# Antibody variants against a nucleic acid-binding protein from Agaricomycetes

The target, a nucleic acid-binding protein from Agaricomycetes: MPPMILQGIVTKSGFMRKTATVTVTRWVVHKITGKRIQRSRKFLVHDEQNKLRQDDLITIQNCPPVSAKKRFTLKHILKSPFAERELSRARFAEGNATPSTSASSGAQAA

The starting antibody Fv, with its heavy (HC) and light (LC) chains each numbered sequentially: VH: QVQLVQSGAEVKKPGSSVKVSCKASGGTSIFYQIHWVRQAPGQGLEWIGRIVPWVDLINYNQKFKGRATITADKSTSTAYMELSSLRSEDTAVYYCARIDLLEGPPGEYWGQGTLVTVSS VL: QIQLTQSPSSLSASVGDRVTITCSASSSVKLMYWYQQKPGKAPKAWIYYADTLDSGVPSRFSGSGSGTDYTLTISSLQPEDFATYYCQQRSSYPATFGGGTKVEIK

Predicted structure:
Amino acid sequence: MPPMILQGIVTKSGFMRKTATVTVTRWVVHKITGKRIQRSRKFLVHDEQNKLRQDDLITIQNCPPVSAKKRFTLKHILKSPFAERELSRARFAEGNATPSTSASSGAQAA
Amino acid sequence: QVQLVQSGAEVKKPGSSVKVSCKASGGTSIFYQIHWVRQAPGQGLEWIGRIVPWVDLINYNQKFKGRATITADKSTSTAYMELSSLRSEDTAVYYCARIDLLEGPPGEYWGQGTLVTVSS
Amino acid sequence: QIQLTQSPSSLSASVGDRVTITCSASSSVKLMYWYQQKPGKAPKAWIYYADTLDSGVPSRFSGSGSGTDYTLTISSLQPEDFATYYCQQRSSYPATFGGGTKVEIK
Repeated sequence: MPPMILQGIVTKSGFMRKTATVTVTRWVVHKITGKRIQRSRKFLVHDEQNKLRQDDLITIQNCPPVSAKKRFTLKHILKSPFAERELSRARFAEGNATPSTSASSGAQAA
Repeated sequence: QVQLVQSGAEVKKPGSSVKVSCKASGGTSIFYQIHWVRQAPGQGLEWIGRIVPWVDLINYNQKFKGRATITADKSTSTAYMELSSLRSEDTAVYYCARIDLLEGPPGEYWGQGTLVTVSS
Repeated sequence: QIQLTQSPSSLSASVGDRVTITCSASSSVKLMYWYQQKPGKAPKAWIYYADTLDSGVPSRFSGSGSGTDYTLTISSLQPEDFATYYCQQRSSYPATFGGGTKVEIK
């Protein structure tokens, strides 16, 4: 069976190493009508690299339990304000820090 | 491009309620948030709360807990903020702001503001 | 909740002056936002992520800072920069604004 993949927003991070709270939408069956409806749920999500920040838009997938209450792991970051800031700062540093040399496609490997 | 149009100015009696609407046009993504902010005459900005409609996530400023109710109707792209038990210090311009994360850098759009006056 | 203290609350400066506005947080903030507001108008997003100018913001504006201390700087004040500037954090809810800094041109 394919893994369950959910889209969510990070609602809390930094309270525990490698862990974020993520609010997701999932389909459930309505108890009275029997129809599929969307409900929000909060999950503890494993973040191996401690890179999730509040309001990051991500996907998560189920996994074997990482701990007693962590049964989901980060799959993809769709959009992250913090990651965009870090990327922008890296591009600025690259443009300012060293002159581009045409032979430098492996410059740091030197 | 997103435009936010808010409902018109209101004059209210103390103890009553007001419900301000904020209708969006032009948005292309469901991954947005609506924030509500107010500004009393001559004062600074005060955050009331926000809603993330696609996950039904709402956060309130504790100052307004029990009095503010934020809702959204995704089918009409309209958000609402209702403030109950109005007092004279609730006289302010009320703004909605929409943040579209998938627009980069984040698309941020503000409504024109709604003046709510609370007087006897 | 995180309190933001802006300083100064108001200032008067001449055209061409360098102006620095500070925003101090009661605890660490990851991303700071700045808004410009002119009288009778809604706030405008001005600086995102502490240091990224919104499109159309003149290059004389800059932002910097990390942790608890953030600044907005205008390198050469112009008459159209008369406004009130607010910092905001939304890294921790409830989101909070600074008290604002009113910039007046002499």

Every structure and effect described here is a computed prediction, not a measurement.

## 1. LC S91D

LC S91, in CDR-L3, makes a backbone hydrogen bond to target Q54. Does LC S91D improve or worsen binding?

It improves predicted binding, and this design becomes the running best. LC D91 keeps the same bond and adds no new partner, so the contacts do not explain the gain.

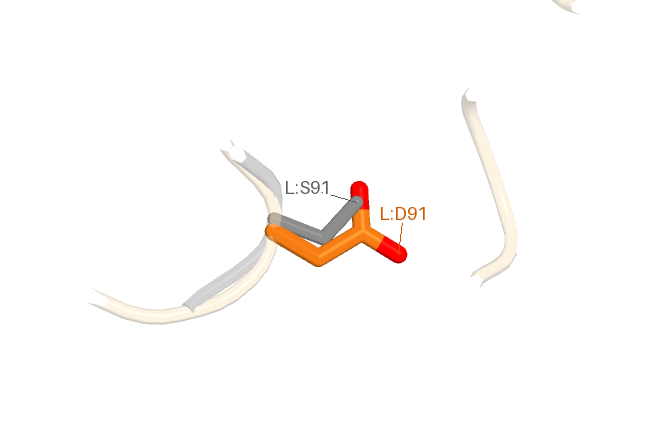
LC S91D, with the old side chain gray and the new one orange; target residues, blue in other close-ups, are too distant to appear. These views use one predicted model apiece and draw its polar contacts as dashes; the description keeps to bonds found in a majority of the models.

## 2. LC L31M

LC L31, in CDR-L1, rests against the helical target residues P81, F82 and R85. Does LC L31M make the association less stable?

Yes, the modelled association is less stable, so leucine stays. Methionine reaches the same residues, but its longer, more flexible side chain may fit them less snugly.

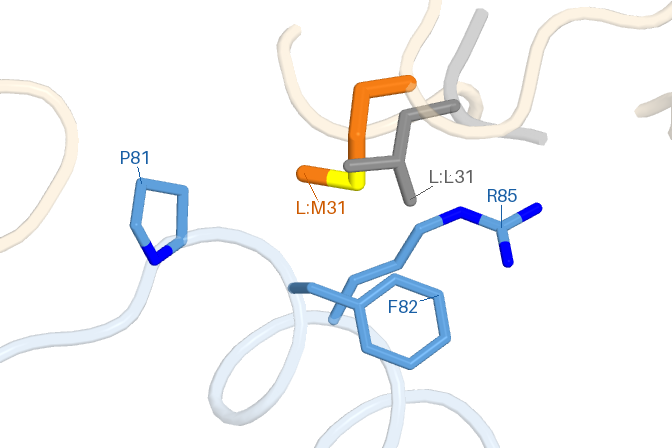
LC L31M beside target P81, F82 and R85.

## 3. LC Y48E

LC Y48 is a framework residue with no consistent target contact. What happens to binding with LC Y48E?

Predicted binding gets weaker, and the substitution is dropped. Glutamate finds no steady partner either. The cause may be indirect, such as poorer support for nearby loops.

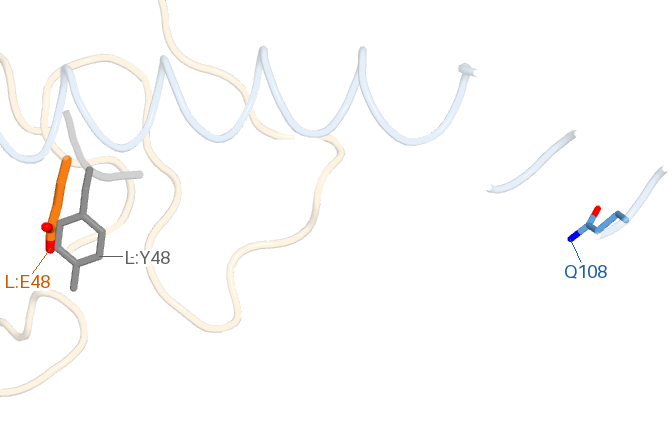
LC Y48E with target Q108.

## 4. HC W54M, HC L102W and LC D54T

HC W54, in CDR-H2, covers target strand residues Q7, G8, I9 and L57 and makes a backbone hydrogen bond to T25. HC L102, in CDR-H3, also meets target L57, while LC D54 has no lasting contact. In which direction do HC W54M, HC L102W and LC D54T push binding?

Sharply downward in the prediction, and none is kept. The antibody can no longer be placed reliably on the target. Losing a ring and adding bulk around target L57 could both hurt, but their effects cannot be separated.

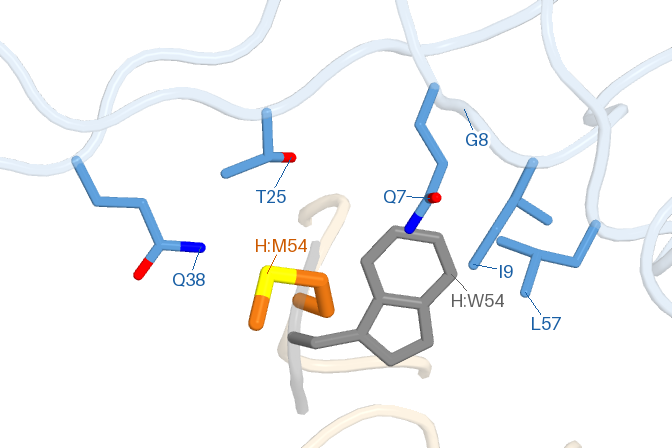
HC W54M among target Q7, G8, I9, T25, Q38 and L57.

## 5. HC W54F, HC V55I and HC D56G

Next to HC W54 on the target strands, HC V55 lies against target T23 and V24, and HC D56 grazes S40. Do HC W54F, HC V55I and HC D56G improve or worsen binding?

They greatly worsen predicted binding, and the running best stands. No dependable bound arrangement emerges. Changing three consecutive residues, one to flexible glycine, may disturb the shape of CDR-H2.

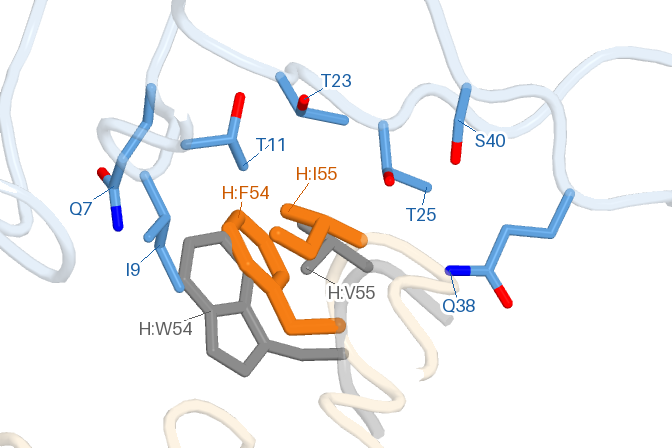
HC W54F and HC V55I near target Q7, I9, T23, T25 and S40.

## 6. HC F31I, LC Y48T and LC Y93F

HC F31, in CDR-H1, touches target L57, and LC Y48 has no regular partner. LC Y93, in CDR-L3, sits against target Q54 and D55 and hydrogen bonds to the latter. Do HC F31I, LC Y48T and LC Y93F destabilize the association?

Yes, it is predicted to be far less stable, and all are discarded. The new contacts are uncertain. Phenylalanine lacks the hydroxyl that presumably bonds to target D55, though either other substitution could also contribute.

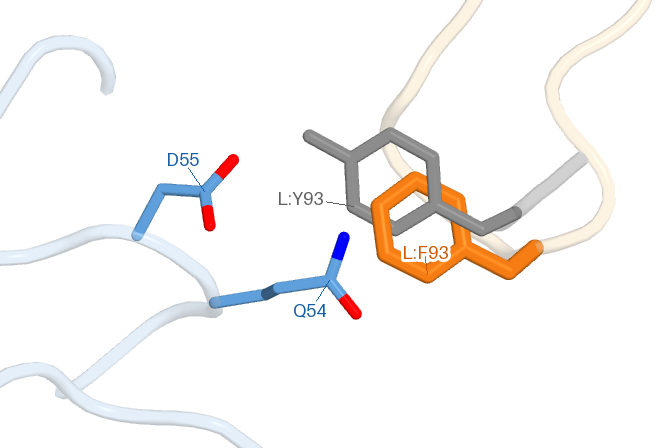
LC Y93F beside target Q54 and D55.

## 7. HC V55I, LC D54E and LC S92A

HC V55 contacts target T23 and V24, LC D54 in CDR-L2 has no steady partner, and LC S92 in CDR-L3 brushes target Q54. What happens with HC V55I, LC D54E and LC S92A?

Computed binding gets much weaker, so the design is set aside. Its placement is too uncertain to interpret. HC V55I also appears in design 5, which suggests little room for an extra carbon, but neither design isolates it.

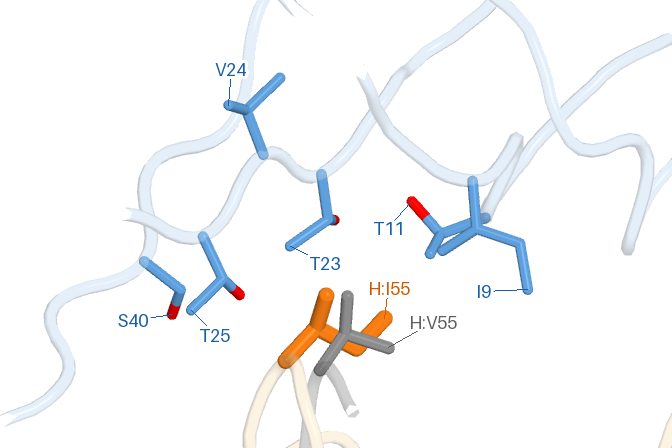
HC V55I among target I9, T11, T23, V24, T25 and S40.

## 8. LC K30Q

LC K30, in CDR-L1, holds its positive charge near target R53. Which way does LC K30Q move binding?

Upward in the prediction, giving a new running best that also carries LC S91D. Glutamine settles against target F82 and makes a backbone hydrogen bond to R85, while LC D51 switches its salt bridge from target R89 to R85. Removing the repulsion probably helps the loop sit against the helix.

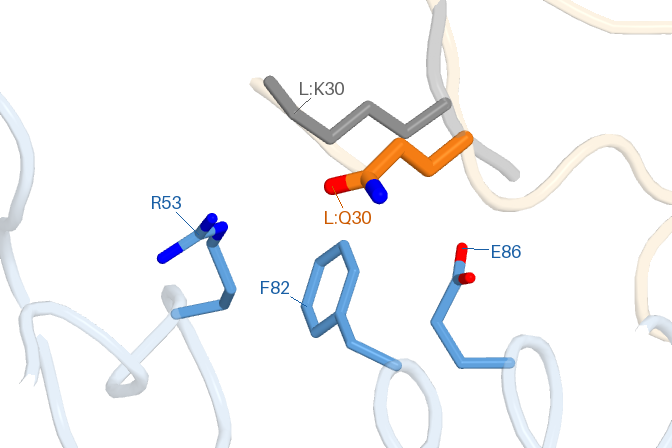
LC K30Q with target R53, F82 and E86.

## 9. HC F31L, HC L101Y and LC L31I

HC F31 meets target L57, and HC L101, in CDR-H3, skims target D55, L57 and K79. LC L31 rests on target P81, F82 and R85. Do HC F31L, HC L101Y and LC L31I help or harm binding?

They harm predicted binding severely, and none carries forward. Without a reliable complex, the cause stays open: tyrosine may crowd the interface, or either position 31 may lose its fit.

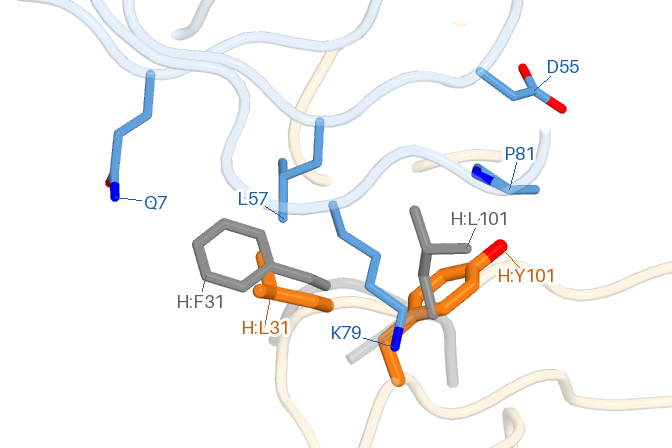
HC L101Y and HC F31L with target Q7, D55, L57, K79 and P81.

## 10. LC R90S

LC R90, in CDR-L3, makes a backbone hydrogen bond to target Q54. Does LC R90S make the association less stable?

Yes, far less stable as modelled, so arginine stays. The variant has no well-defined position on the target. Serine could in principle make the same backbone bond, so the arginine side chain may matter for holding the loop in shape.

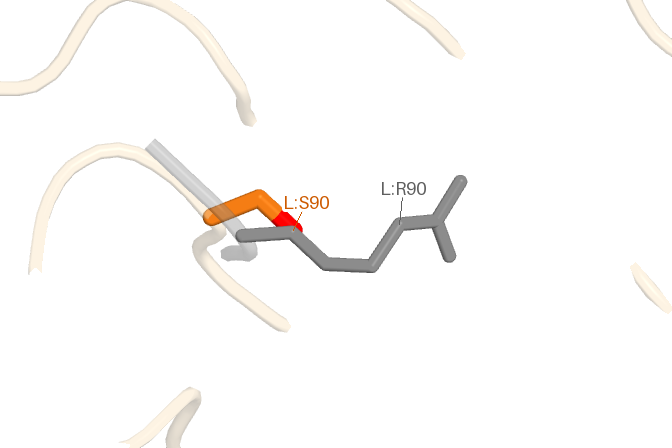
LC R90S, with no target residue near enough to draw.

## 11. LC D51N

LC D51, in CDR-L2, forms a salt bridge with target R85. What happens to binding if we go with LC D51N?

It is predicted to weaken, and aspartate is retained. Asparagine loses the bridge and only brushes target S88. Since the two side chains are similar in size, the missing negative charge is the likely cause.

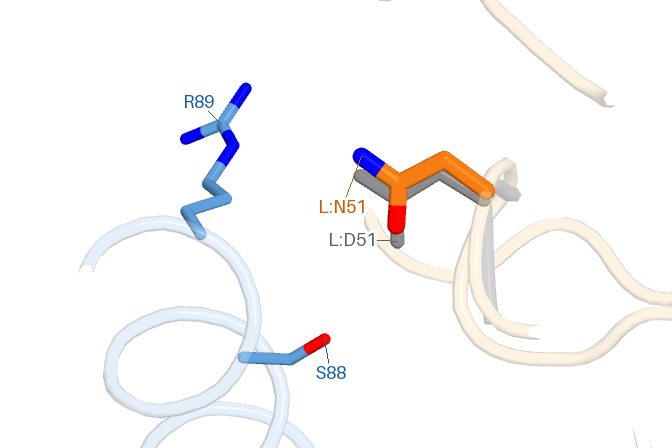
LC D51N near target S88 and R89.

## 12. LC D51W

The running best still pairs LC D51 with target R85. In which direction does LC D51W push binding?

Downward in the prediction, so it is not adopted. Tryptophan leans on target R89, but both the salt bridge and a backbone hydrogen bond from LC G65 to target R85 disappear. The added packing apparently cannot replace them.

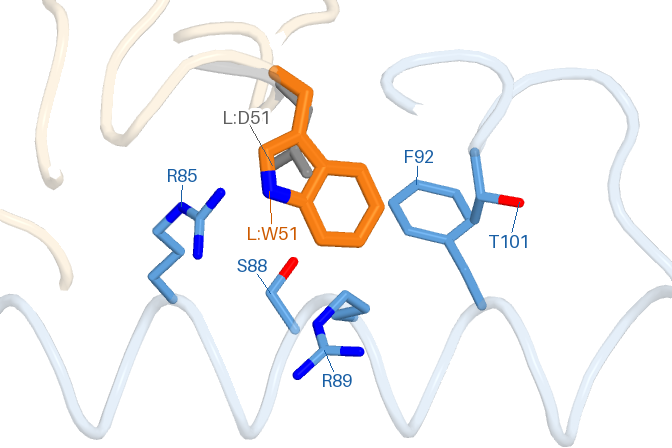
LC D51W among target R85, S88, R89, F92 and T101.

## 13. HC F31S, HC Q33F and LC Q30W

HC F31 touches target L57, and its CDR-H1 neighbor HC Q33 hydrogen bonds to target D55. LC Q30 engages target F82 and R85. Do HC F31S, HC Q33F and LC Q30W improve or worsen binding?

They make predicted binding much worse, leaving the running best unchanged. HC S31 still touches target L57 and bonds to Q7, while HC F33 meets target I9 and D55. LC W30 keeps the backbone bond and spreads over target F82, R85, E86 and R89, but LC D91 loses its bond to target Q54. A nonpolar ring against charged D55 is one possible cost that outweighs the new contacts.

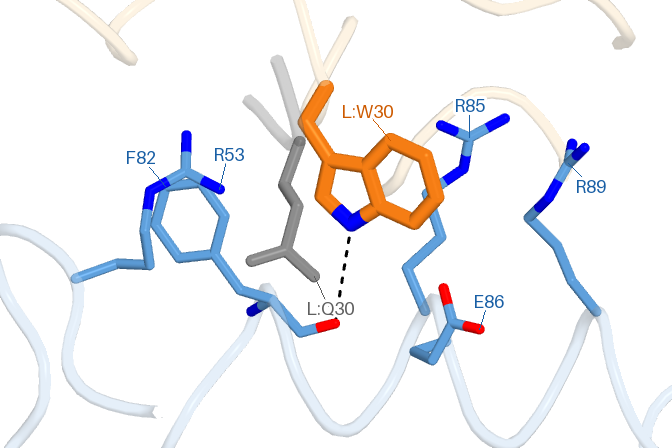
LC Q30W with target R53, F82, R85, E86 and R89.

## 14. HC W54F, HC E103S and LC Q30Y

HC W54 covers target Q7, G8, I9 and L57, while HC E103, in CDR-H3, has no stable contact. LC Q30 meets target F82 and R85. Do HC W54F, HC E103S and LC Q30Y destabilize the association?

No, it is predicted to become more stable, and all three enter the running best. HC F54 gives up target Q7 but keeps the other packing and the backbone bond to T25. HC F31 now reaches target Q7, and HC L102 adds target L78. HC S103 gains a backbone hydrogen bond to target K79. LC Y30 lies along target F82, R85 and E86, keeping the backbone bond to R85 and adding a hydrogen bond to E86.

Tyrosine's ring and hydroxyl seem suited to this partly aromatic, partly charged helix, but no substitution can take sole credit. HC W54F is at least tolerated here, despite design 5.

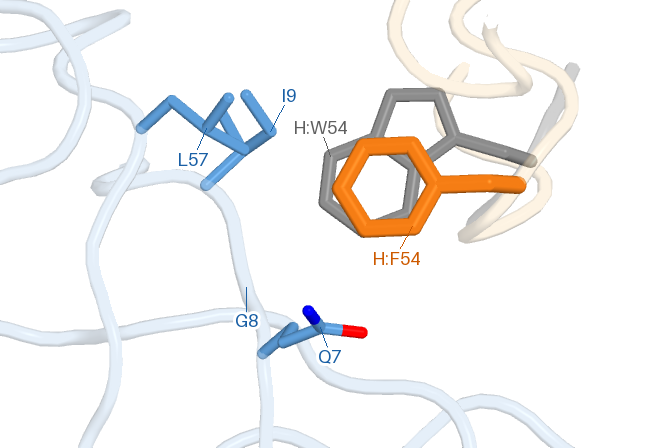
HC W54F against target Q7, G8, I9 and L57.

## 15. LC A95W

LC A95, in CDR-L3, makes no sustained target contact. What happens to binding with LC A95W?

Predicted binding is roughly unchanged, and alanine stays. Tryptophan just reaches target D55 and HC L57 gains contact with target I9, while LC D91 loses its bond to target Q54. These changes may cancel out.

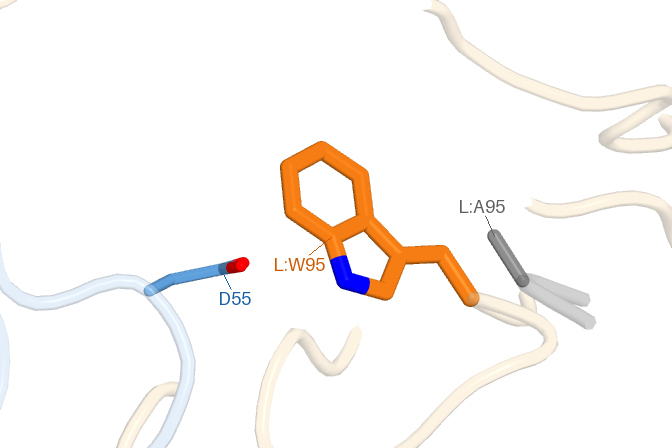
LC A95W near target D55.

## 16. HC L102Y

HC L102 nestles against target L57 and L78. Which way does HC L102Y push binding?

Steeply downward as computed, so leucine remains. Tyrosine contacts target I9, D55, L57 and K79 and bonds to the D55 backbone, but leaves L78. HC F31 loses target Q7 and L57, and HC F54 loses target G8. The larger ring probably displaces these neighbors.

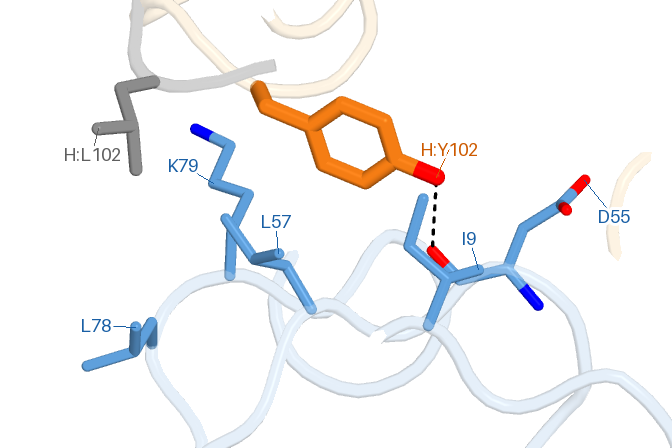
HC L102Y among target I9, D55, L57, L78 and K79.

## 17. LC D91Y

LC D91 makes a backbone hydrogen bond to target Q54. Does LC D91Y improve or worsen binding?

It worsens predicted binding and is dropped. Tyrosine keeps only a glancing contact with target Q54, perhaps because its bulk shifts the loop out of bonding range.

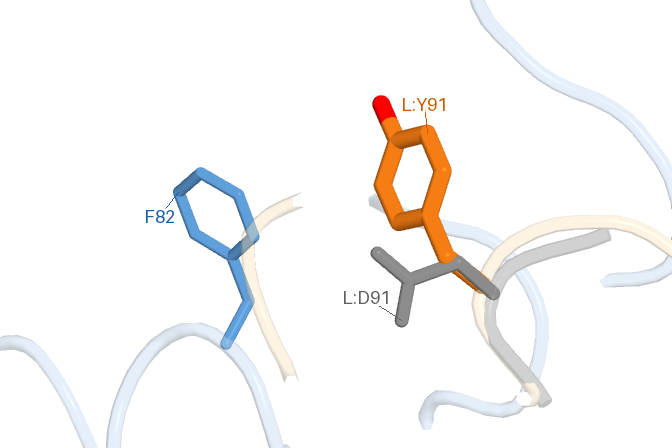
LC D91Y with target F82.

## What this target wants from a binder

Design 14 is the overall best: VH: QVQLVQSGAEVKKPGSSVKVSCKASGGTSIFYQIHWVRQAPGQGLEWIGRIVPFVDLINYNQKFKGRATITADKSTSTAYMELSSLRSEDTAVYYCARIDLLSGPPGEYWGQGTLVTVSS VL: QIQLTQSPSSLSASVGDRVTITCSASSSVYLMYWYQQKPGKAPKAWIYYADTLDSGVPSRFSGSGSGTDYTLTISSLQPEDFATYYCQQRDSYPATFGGGTKVEIK

It differs from the start by HC W54F, HC E103S, LC K30Y and LC S91D. Its predicted binding is far better, with moderate confidence in the modelled interface.

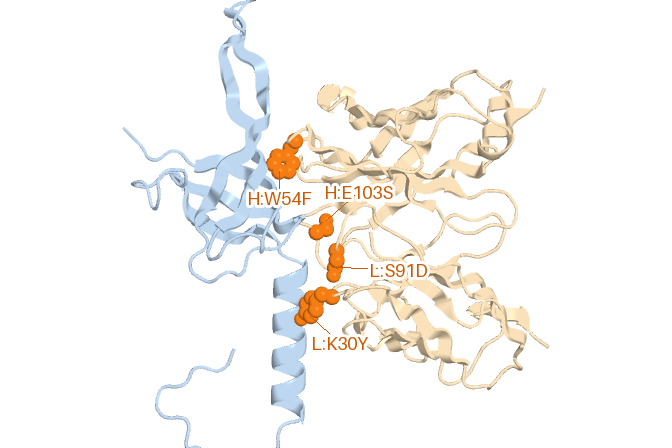
The whole final complex, with the target pale blue, the binder pale orange and the side chains that differ from the start as orange spheres.

On the target strands around I9 and L57, the predictions favor closely fitted nonpolar side chains: HC F31, an aromatic ring at HC 54, HC V55 and HC L102. Only the last is tested alone. HC V52 and HC L57 extend this surface over target I9 and T11.

Around target Q54 and D55, they favor polar partners. HC R50, never varied, supplies a salt bridge, and LC Y93 a hydrogen bond. Arginine is preferred to serine at LC 90, and aspartate to serine or tyrosine at LC 91.

Along the target helix, they favor an uncharged residue such as glutamine or tyrosine at LC 30, leucine at LC 31 and a negative charge at LC 51 facing target R85. LC Y49, also never varied, adds packing and a hydrogen bond to target E84.

The predictions argue against lysine near target R53, removing the charge at LC 51, and bulky rings at HC 102 or LC 91. An added contact is of little use if it displaces those already holding the interface together.